Designing a minibinder against Chitinophaga DsbC

The target is the disulphide bond corrector protein DsbC from Chitinophaga.

Target sequence: MKKISFTLMLLLTGLFTAFGHTATPAPQPIQWRYSAQKTGNGEAILRITATLADGWHLFALNNPANSPVRMAFTFLPDPDYRMEGNVSQPEPITRFEKLFGADISYFENEVVFQQKVRLTGKTATVKGNIEFTVCGPRQCLPPETIAFSIFIK

Starting minibinder sequence: SEDFSHLNVDELTDKGSEVLKAVQEGNADKLPDLVQLARLLIAAAKKDDPHLAAKATALYHFAKRKQREEMARLGIPQ

This is the structural model for those sequences.
């Protein structure tokens, strides 16, 4: 009686999670990685890497700020560091988009964005956000904003 | 503002691009039209052309963000 009730309760718990569609989530079209490297003289380079699923595109940083598919980096102000220059990117692929009436630039596979920072002391934590849009072979996702936190040791 | 509800997908795309250009050139008076065009294009395209519907969704979010920025610039509460 108690063993049957406990087993039934465990089965119901498992069924709730299974009926909640706890099946493996579909692979994410983009994954982000972060690193930092000190370069001497109180400077460091942040590296922000996007890895894309096959056939997915990340719209590039050089698209105008007034583009519907803009990408933007925001770095939170902090006394432990100061940004030097702008975020850099490698050369993107560019194609004409009829709805946007413009050439639009994007990346495939993998891309590394870099940002120089000047440190006040020995360490810092750089926090910020990435606003971005990705399109796959048969769909585009809505714009997404993610937060990051990059420790410079 | 103009009523675009009679336009087909191709006409909505062409008009959307035209109005987007005007907004990008600083014509904030066109923002309500851009919002309408984006909504209509999402609805018209989502079944048969999900790529276009997704691009139109990006356009919709852009237009709404520009409206919020314009209201803030004019000191209008949201």

Every structure here is computed, and every gain, loss or lack of change in binding is an estimate rather than a measurement.

What does Lys21Leu, in the binder's first helix, do to the starting design? Predicted binding is unchanged. Neither lysine nor leucine keeps a steady contact with the target, so trading a charge for a hydrocarbon side chain probably matters little here. The starting design remains the baseline, the best design so far, on which each step is built.

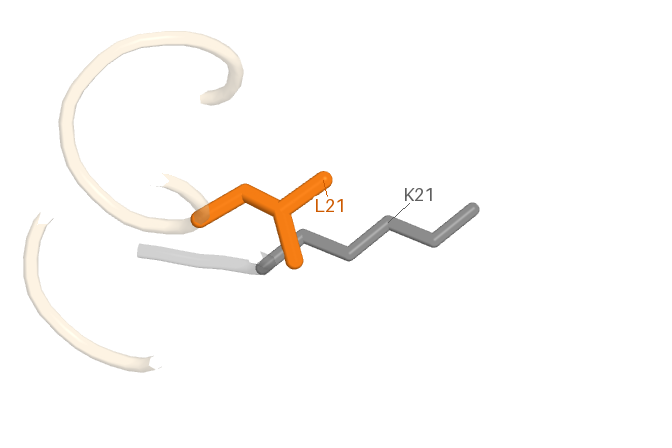
Lys21Leu, with the old side chain in gray and the new one in orange; target residues, blue in these close-ups, are too distant to be drawn here. Throughout, dashed lines are the polar contacts of just the one model drawn; the text goes by what most predictions agree on, which may be fewer bonds.

How does the design respond to Ala54Val in its third helix? Computed binding stays about level. Alanine rests against the target's Cys140, while the branched valine also reaches Cys135, Arg138 and Gln139 in the same loop region. There appears to be room for valine, but the wider contact brings no clear benefit, and alanine stays.

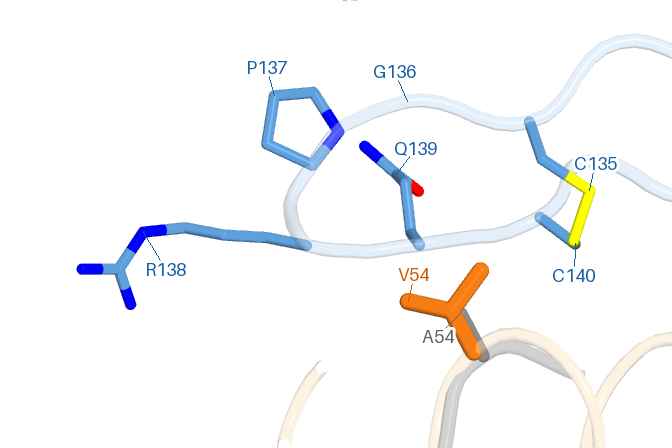
Ala54Val beside target residues Cys135 to Cys140, with the old binder laid onto the new pose.

What happens when the first helix takes Gly16Trp? Predicted affinity falls sharply. Glycine only grazes the target's Leu99, whereas tryptophan lies against it and hydrogen bonds to its backbone, and binder Leu59 gains a contact with target Phe100. However, binder Leu20, Gln24 and Leu41 lose their packing against target Pro68, Asn66 and Leu99, respectively. The large ring probably forces the surfaces out of register, and the replacement is dropped.

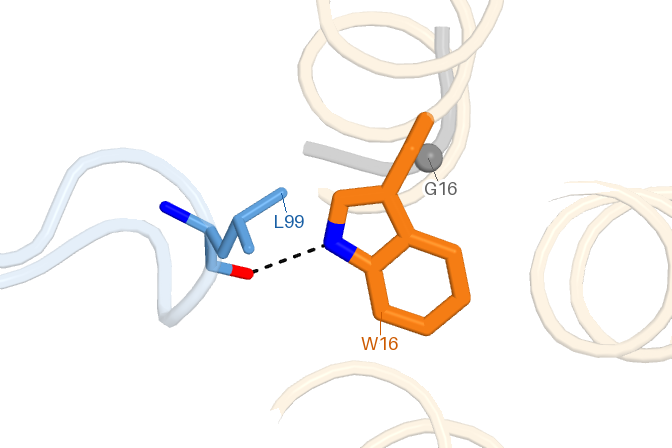
Gly16Trp next to the target's Leu99.

And what of tryptophan in the third helix, as Ala56Trp? This variant is a much poorer predicted binder. Tryptophan turns alanine's faint contact with target Leu99 into a full one, and binder Ser17 gains a hydrogen bond to the Leu99 backbone. Meanwhile, binder Thr13 comes away from target Lys98 and Leu99, and binder Leu41 also loses Leu99. The ring seems to displace the side chains already gathered there, so the baseline keeps alanine.

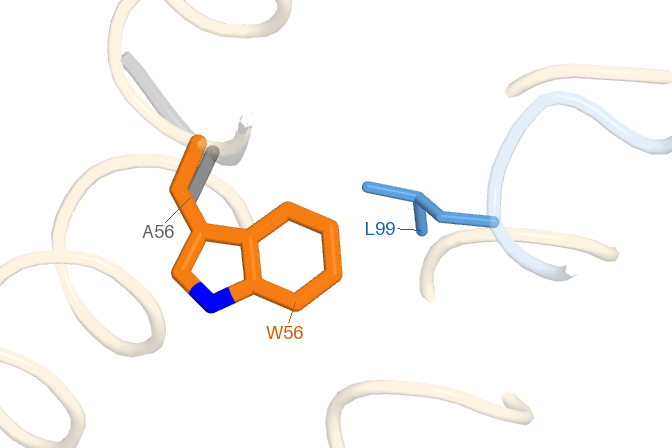
Ala56Trp and target Leu99, with the old binder superimposed on the new pose.

What is the effect of Leu59Glu, further along the third helix? Computed binding goes down steeply. The binder's leucine sits against target Leu99, one nonpolar side chain on another. With glutamate, the complex cannot be modelled with confidence, so there are no new contacts to interpret. A likely cause is the cost of pulling a charged group out of water into hydrophobic surroundings. Leucine is retained.

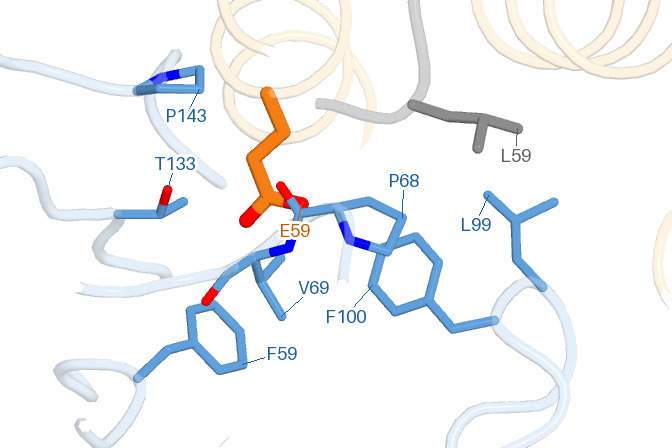
Leu59Glu laid onto the earlier design's pose, among target residues including Pro68, Val69, Leu99 and Phe100.

How does the neighboring replacement Ala58Met fare? Predicted affinity holds roughly steady. Alanine just brushes the target's Pro68 and Val69, while the long, flexible methionine extends to target Phe59, Val69, Cys135 and Cys140. The backbone of binder Gln24 also picks up a hydrogen bond to target Asn66. This nonpolar patch accepts a larger side chain, but the contacts do not explain why filling it earns so little. The baseline is the same.

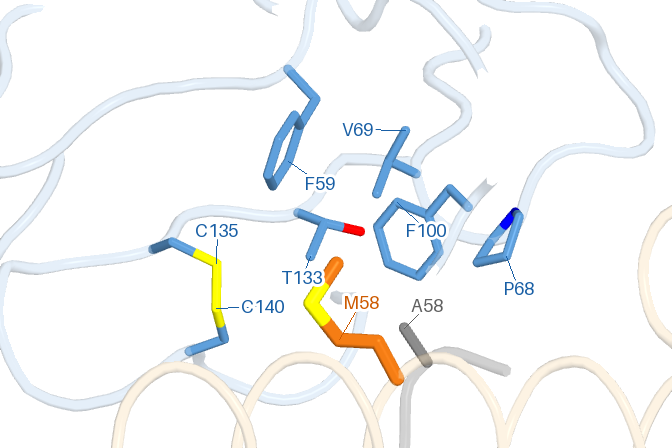
Ala58Met with nearby target residues including Phe59, Val69, Cys135 and Cys140.

What does Ala56Leu do? It is predicted to destabilize the complex severely. Leucine meets target Leu99 more fully than alanine does, but binder Leu41 again loses that residue. Elsewhere, binder Ala54 shifts from target Cys140 to Arg138, and binder Thr57 forms a hydrogen bond to the Cys140 backbone. These changes suggest that even a medium-sized side chain nudges the third helix out of place, and the replacement is set aside.

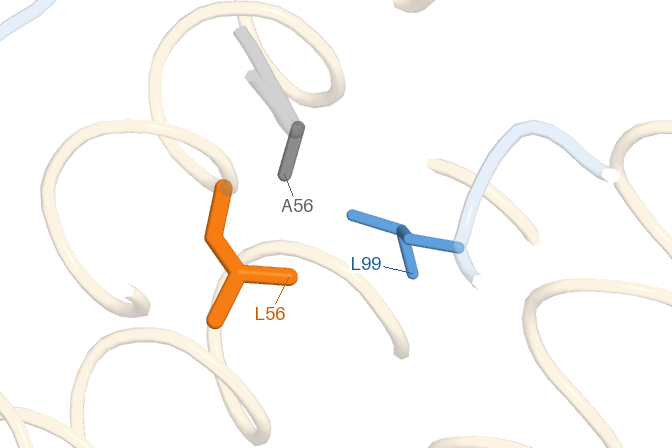
Ala56Leu alongside the target's Leu99.

Where does Ala58Ile leave the design? Predicted binding is essentially unchanged. Isoleucine firms up alanine's light contacts with target Pro68 and Val69, and reaches Phe100 and Cys140 too. As with methionine, the hydrophobic chemistry suits the surroundings without giving a clear advantage. Position 58 looks tolerant of different nonpolar shapes, and alanine remains in the baseline.

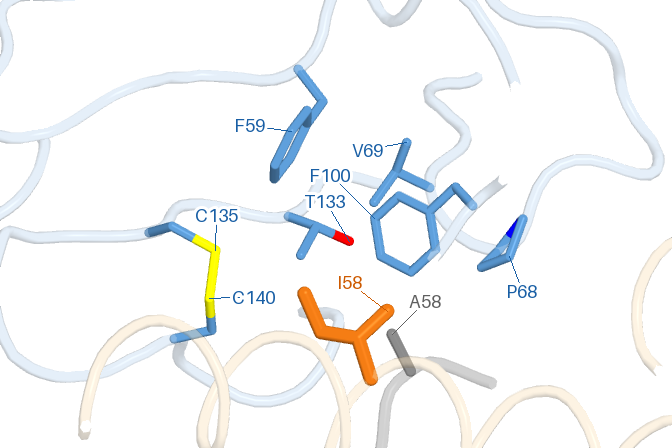
Ala58Ile with surrounding target residues including Pro68, Val69, Phe100 and Cys140.

What happens with a positive charge at position 56, through Ala56Lys? Predicted binding is greatly reduced. Lysine, like alanine, only skims target Leu99. Binder Ala54 slides from target Cys140 to Arg138, and binder Thr57 engages Gln139 and the Cys140 backbone, while binder Leu41 loses target Leu99 and binder Phe62 loses target Asn66. Aromatic, aliphatic and charged replacements have now all separated Leu41 from Leu99, which points to size as the shared problem. Alanine stays.

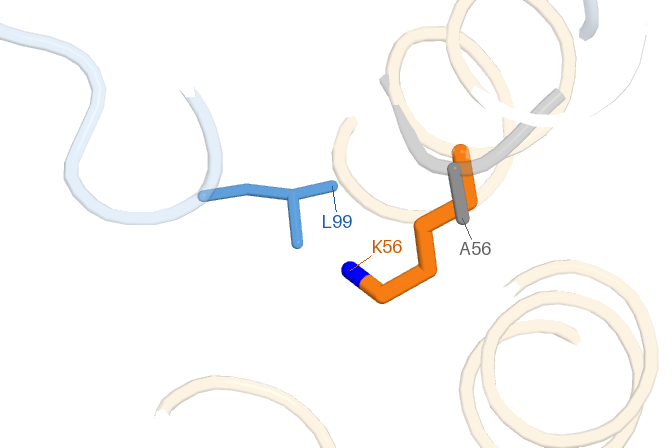
Ala56Lys near target Leu99, with the old binder laid onto the new pose.

How does the first helix take Leu20Asp? Predicted affinity falls. Leucine nestles against the target's Pro68 and Phe100, but the shorter, charged aspartate makes only glancing contact with these and Leu99. Binder Gln24 trades its hydrogen bond to the backbone of target Asn66 for one made through its own backbone, and binder Ala54 loses target Cys140. A carboxylate is probably a poor cover for these nonpolar rings, so leucine is kept.

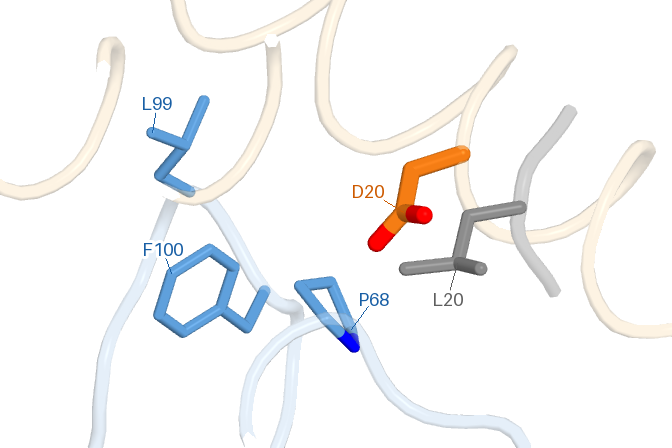
Leu20Asp facing target Pro68, Leu99 and Phe100.

What comes of His61Phe in the third helix? The variant is a better predicted binder. Histidine touches only the target's Pro143, whereas phenylalanine spreads across Leu141, Pro142 and Pro143. Aromatic faces often sit well against proline rings, and this larger, less polar ring probably matches the hydrophobic loop more closely. Although binder Ala54 loses its contact with target Cys140, the design carrying Phe61 becomes the baseline.

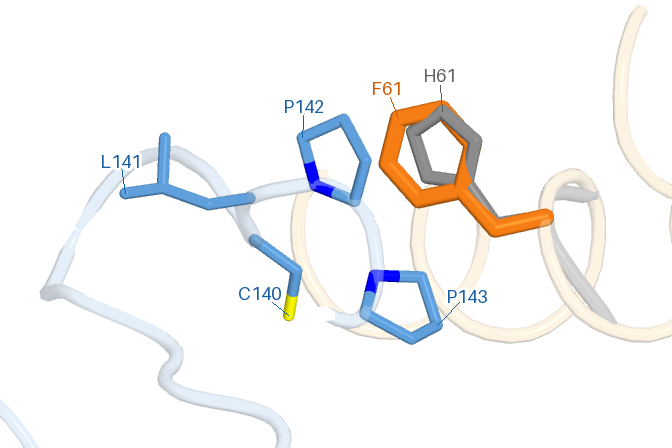
His61Phe beside target Leu141, Pro142 and Pro143, with the old binder superimposed on the new pose.

On this baseline, what does Glu25Ala do in the first helix? Computed binding hardly moves. Neither glutamate nor alanine has a lasting contact with the target. As at position 21, the side chain appears to lie outside the interface, where removing a charge has little effect. The replacement is not carried forward.

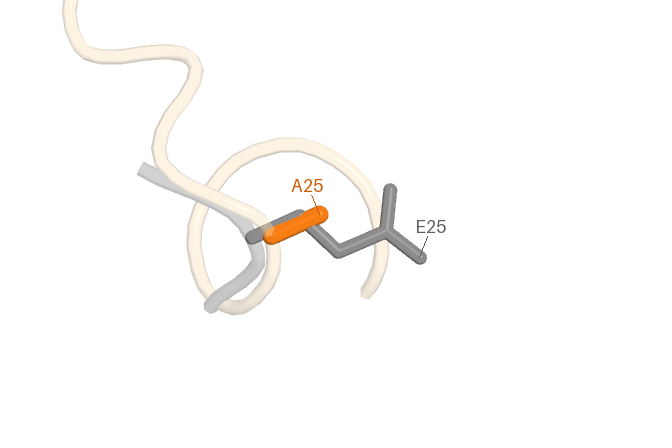
Glu25Ala, with no target residue near enough to be drawn.

What follows from Thr57Glu in the third helix? Predicted binding is improved. Threonine only just reaches the target's Cys140, while the longer glutamate lies along Gln139 and hydrogen bonds to the Cys140 backbone. A carboxylate is a good acceptor for an exposed backbone NH, which may explain the gain. Binder Arg65 also no longer sits close to target Arg70, possibly easing repulsion between their positive charges. Glu57 joins Phe61 in the baseline.

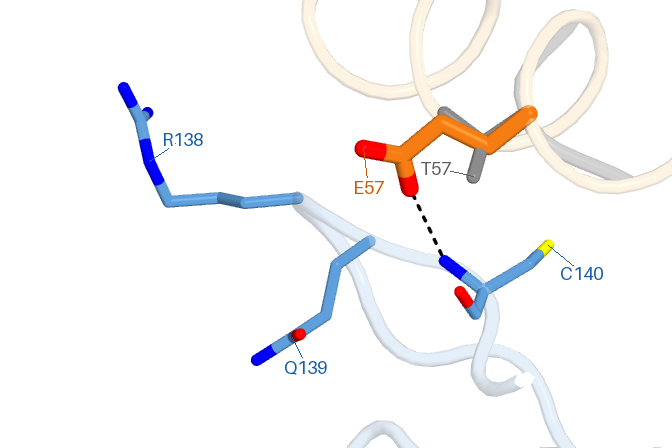
Thr57Glu next to target Arg138, Gln139 and Cys140.

With both replacements in place, how does Ala56Tyr fare? Computed binding goes down by a wide margin. Tyrosine presses against target Leu99, which alanine hardly reaches, and binder Phe61 gains a contact with target Cys140. But binder Leu41 and Leu52 both lose Leu99, and binder Pro50 loses target Arg138. Crowding is again the likely cause, as every larger side chain tried here costs Leu41 its contact. The baseline keeps Ala56.

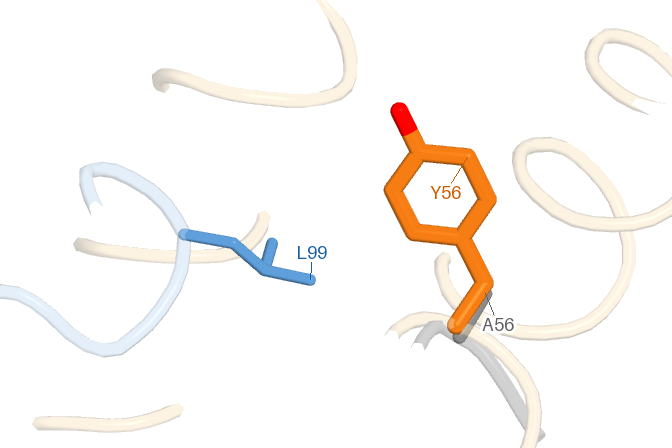
Ala56Tyr beside the target's Leu99.

What about Leu52Met, a turn earlier in the same helix? It is predicted to leave the stability of the complex about the same. Leucine and methionine both rest against target Leu99. They are similar in size and both hydrophobic, so either can apparently do the job. With no clear difference between them, leucine stays.

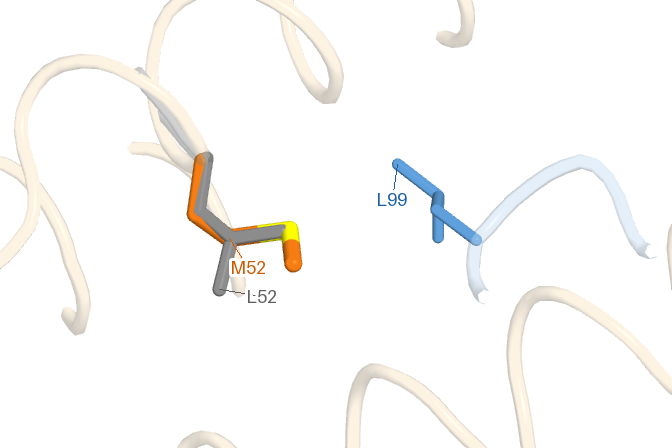
Leu52Met and the neighboring target residue Leu99.

What is the result of Phe61Leu? Predicted affinity falls a long way. Phenylalanine spans the target's Leu141, Pro142 and Pro143, but leucine holds on to Pro142 alone. Both side chains are nonpolar, so hydrophobicity by itself does not seem sufficient, and the breadth of the flat ring probably matters. Phenylalanine is retained.

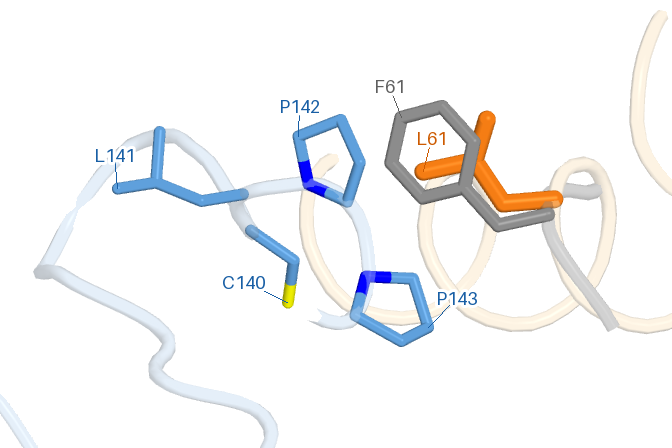
Phe61Leu beside the target loop from Cys140 to Pro143.

And how does Phe61Ile compare with the baseline? It is a poorer predicted binder, though the drop is smaller than with leucine. Isoleucine keeps target Pro142 and Pro143 but misses Leu141, and binder Glu57 no longer lies against target Gln139. Keeping Pro143 may soften the loss, but neither aliphatic side chain covers the loop as phenylalanine does. Phe61 stays.

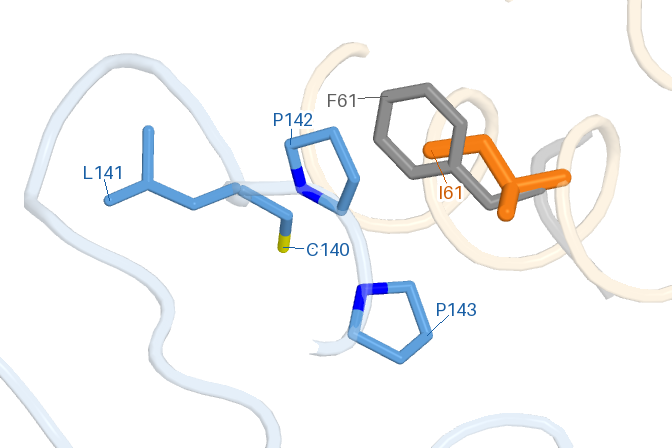
Phe61Ile with target Cys140, Leu141, Pro142 and Pro143.

What does Asp14Glu do in the first helix? Predicted binding is about unchanged. Aspartate forms a salt bridge with the target's Lys98, while glutamate, with the same charge on a longer side chain, only brushes it. Losing the bridge costs little, perhaps because water competes for both charges. The baseline keeps aspartate.

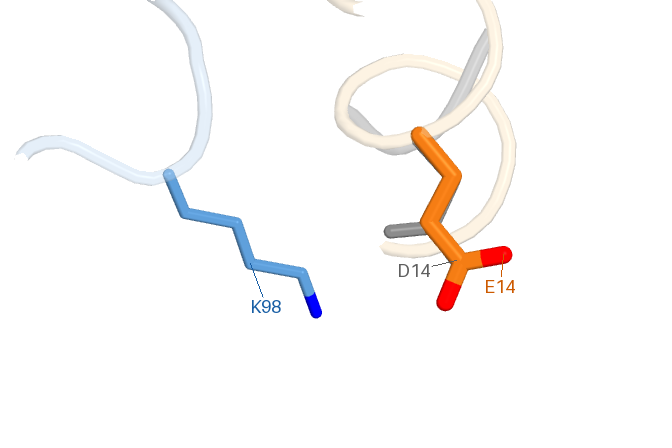
Asp14Glu near the target's Lys98.

The best design overall carries Thr57Glu and His61Phe. It is a much better predicted binder than the starting design, and its interface is modelled with confidence.

Final minibinder sequence: SEDFSHLNVDELTDKGSEVLKAVQEGNADKLPDLVQLARLLIAAAKKDDPHLAAKAEALYFFAKRKQREEMARLGIPQ

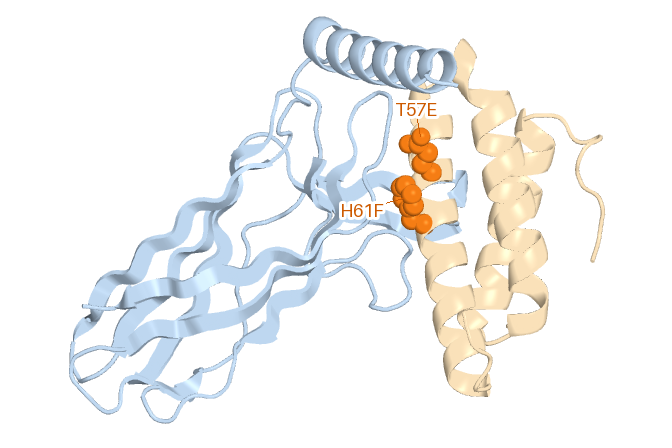
The whole final complex, with the target in pale blue, the binder in pale orange and the side chains that differ from the start as orange spheres.

So what does this target want from a binder? The predictions favor a snug, nonpolar setting for the target's Leu99, supplied by binder Thr13, Ser17, Leu41, Leu52 and Leu59, with binder Leu20 covering target Pro68 and Phe100. Positions 20 and 59 favor leucine over the acidic residues tried, and position 52 accepts methionine as well. Gly16 and Ala56 are best left small: tryptophan at 16 and every larger residue tried at 56 greatly reduce predicted binding, even when they add contact with Leu99.

Along the target loop from Gln139 to Pro143, the predictions favor a broad, nonpolar aromatic ring at binder position 61 and a glutamate at 57 that can reach the Cys140 backbone. Histidine, leucine and isoleucine all fall short of phenylalanine at 61. Positions 54 and 58 tolerate the larger hydrophobic residues tried without a clear gain, and the replacements at 21 and 25, away from the interface, make little difference.

The modelled interface also includes hydrogen bonds from binder Ser17 and Gln24 to the backbones of target Lys98 and Asn66, a salt bridge from binder Lys55 to target Glu97, and binder Phe62 lying across target Asn66 to Pro68. These positions are not varied, so their individual worth is unknown, while the salt bridge from binder Asp14 to target Lys98 appears dispensable. Above all, the predictions favor covering the target's proline-rich loop while avoiding extra bulk or buried negative charge around its Leu99 and Phe100.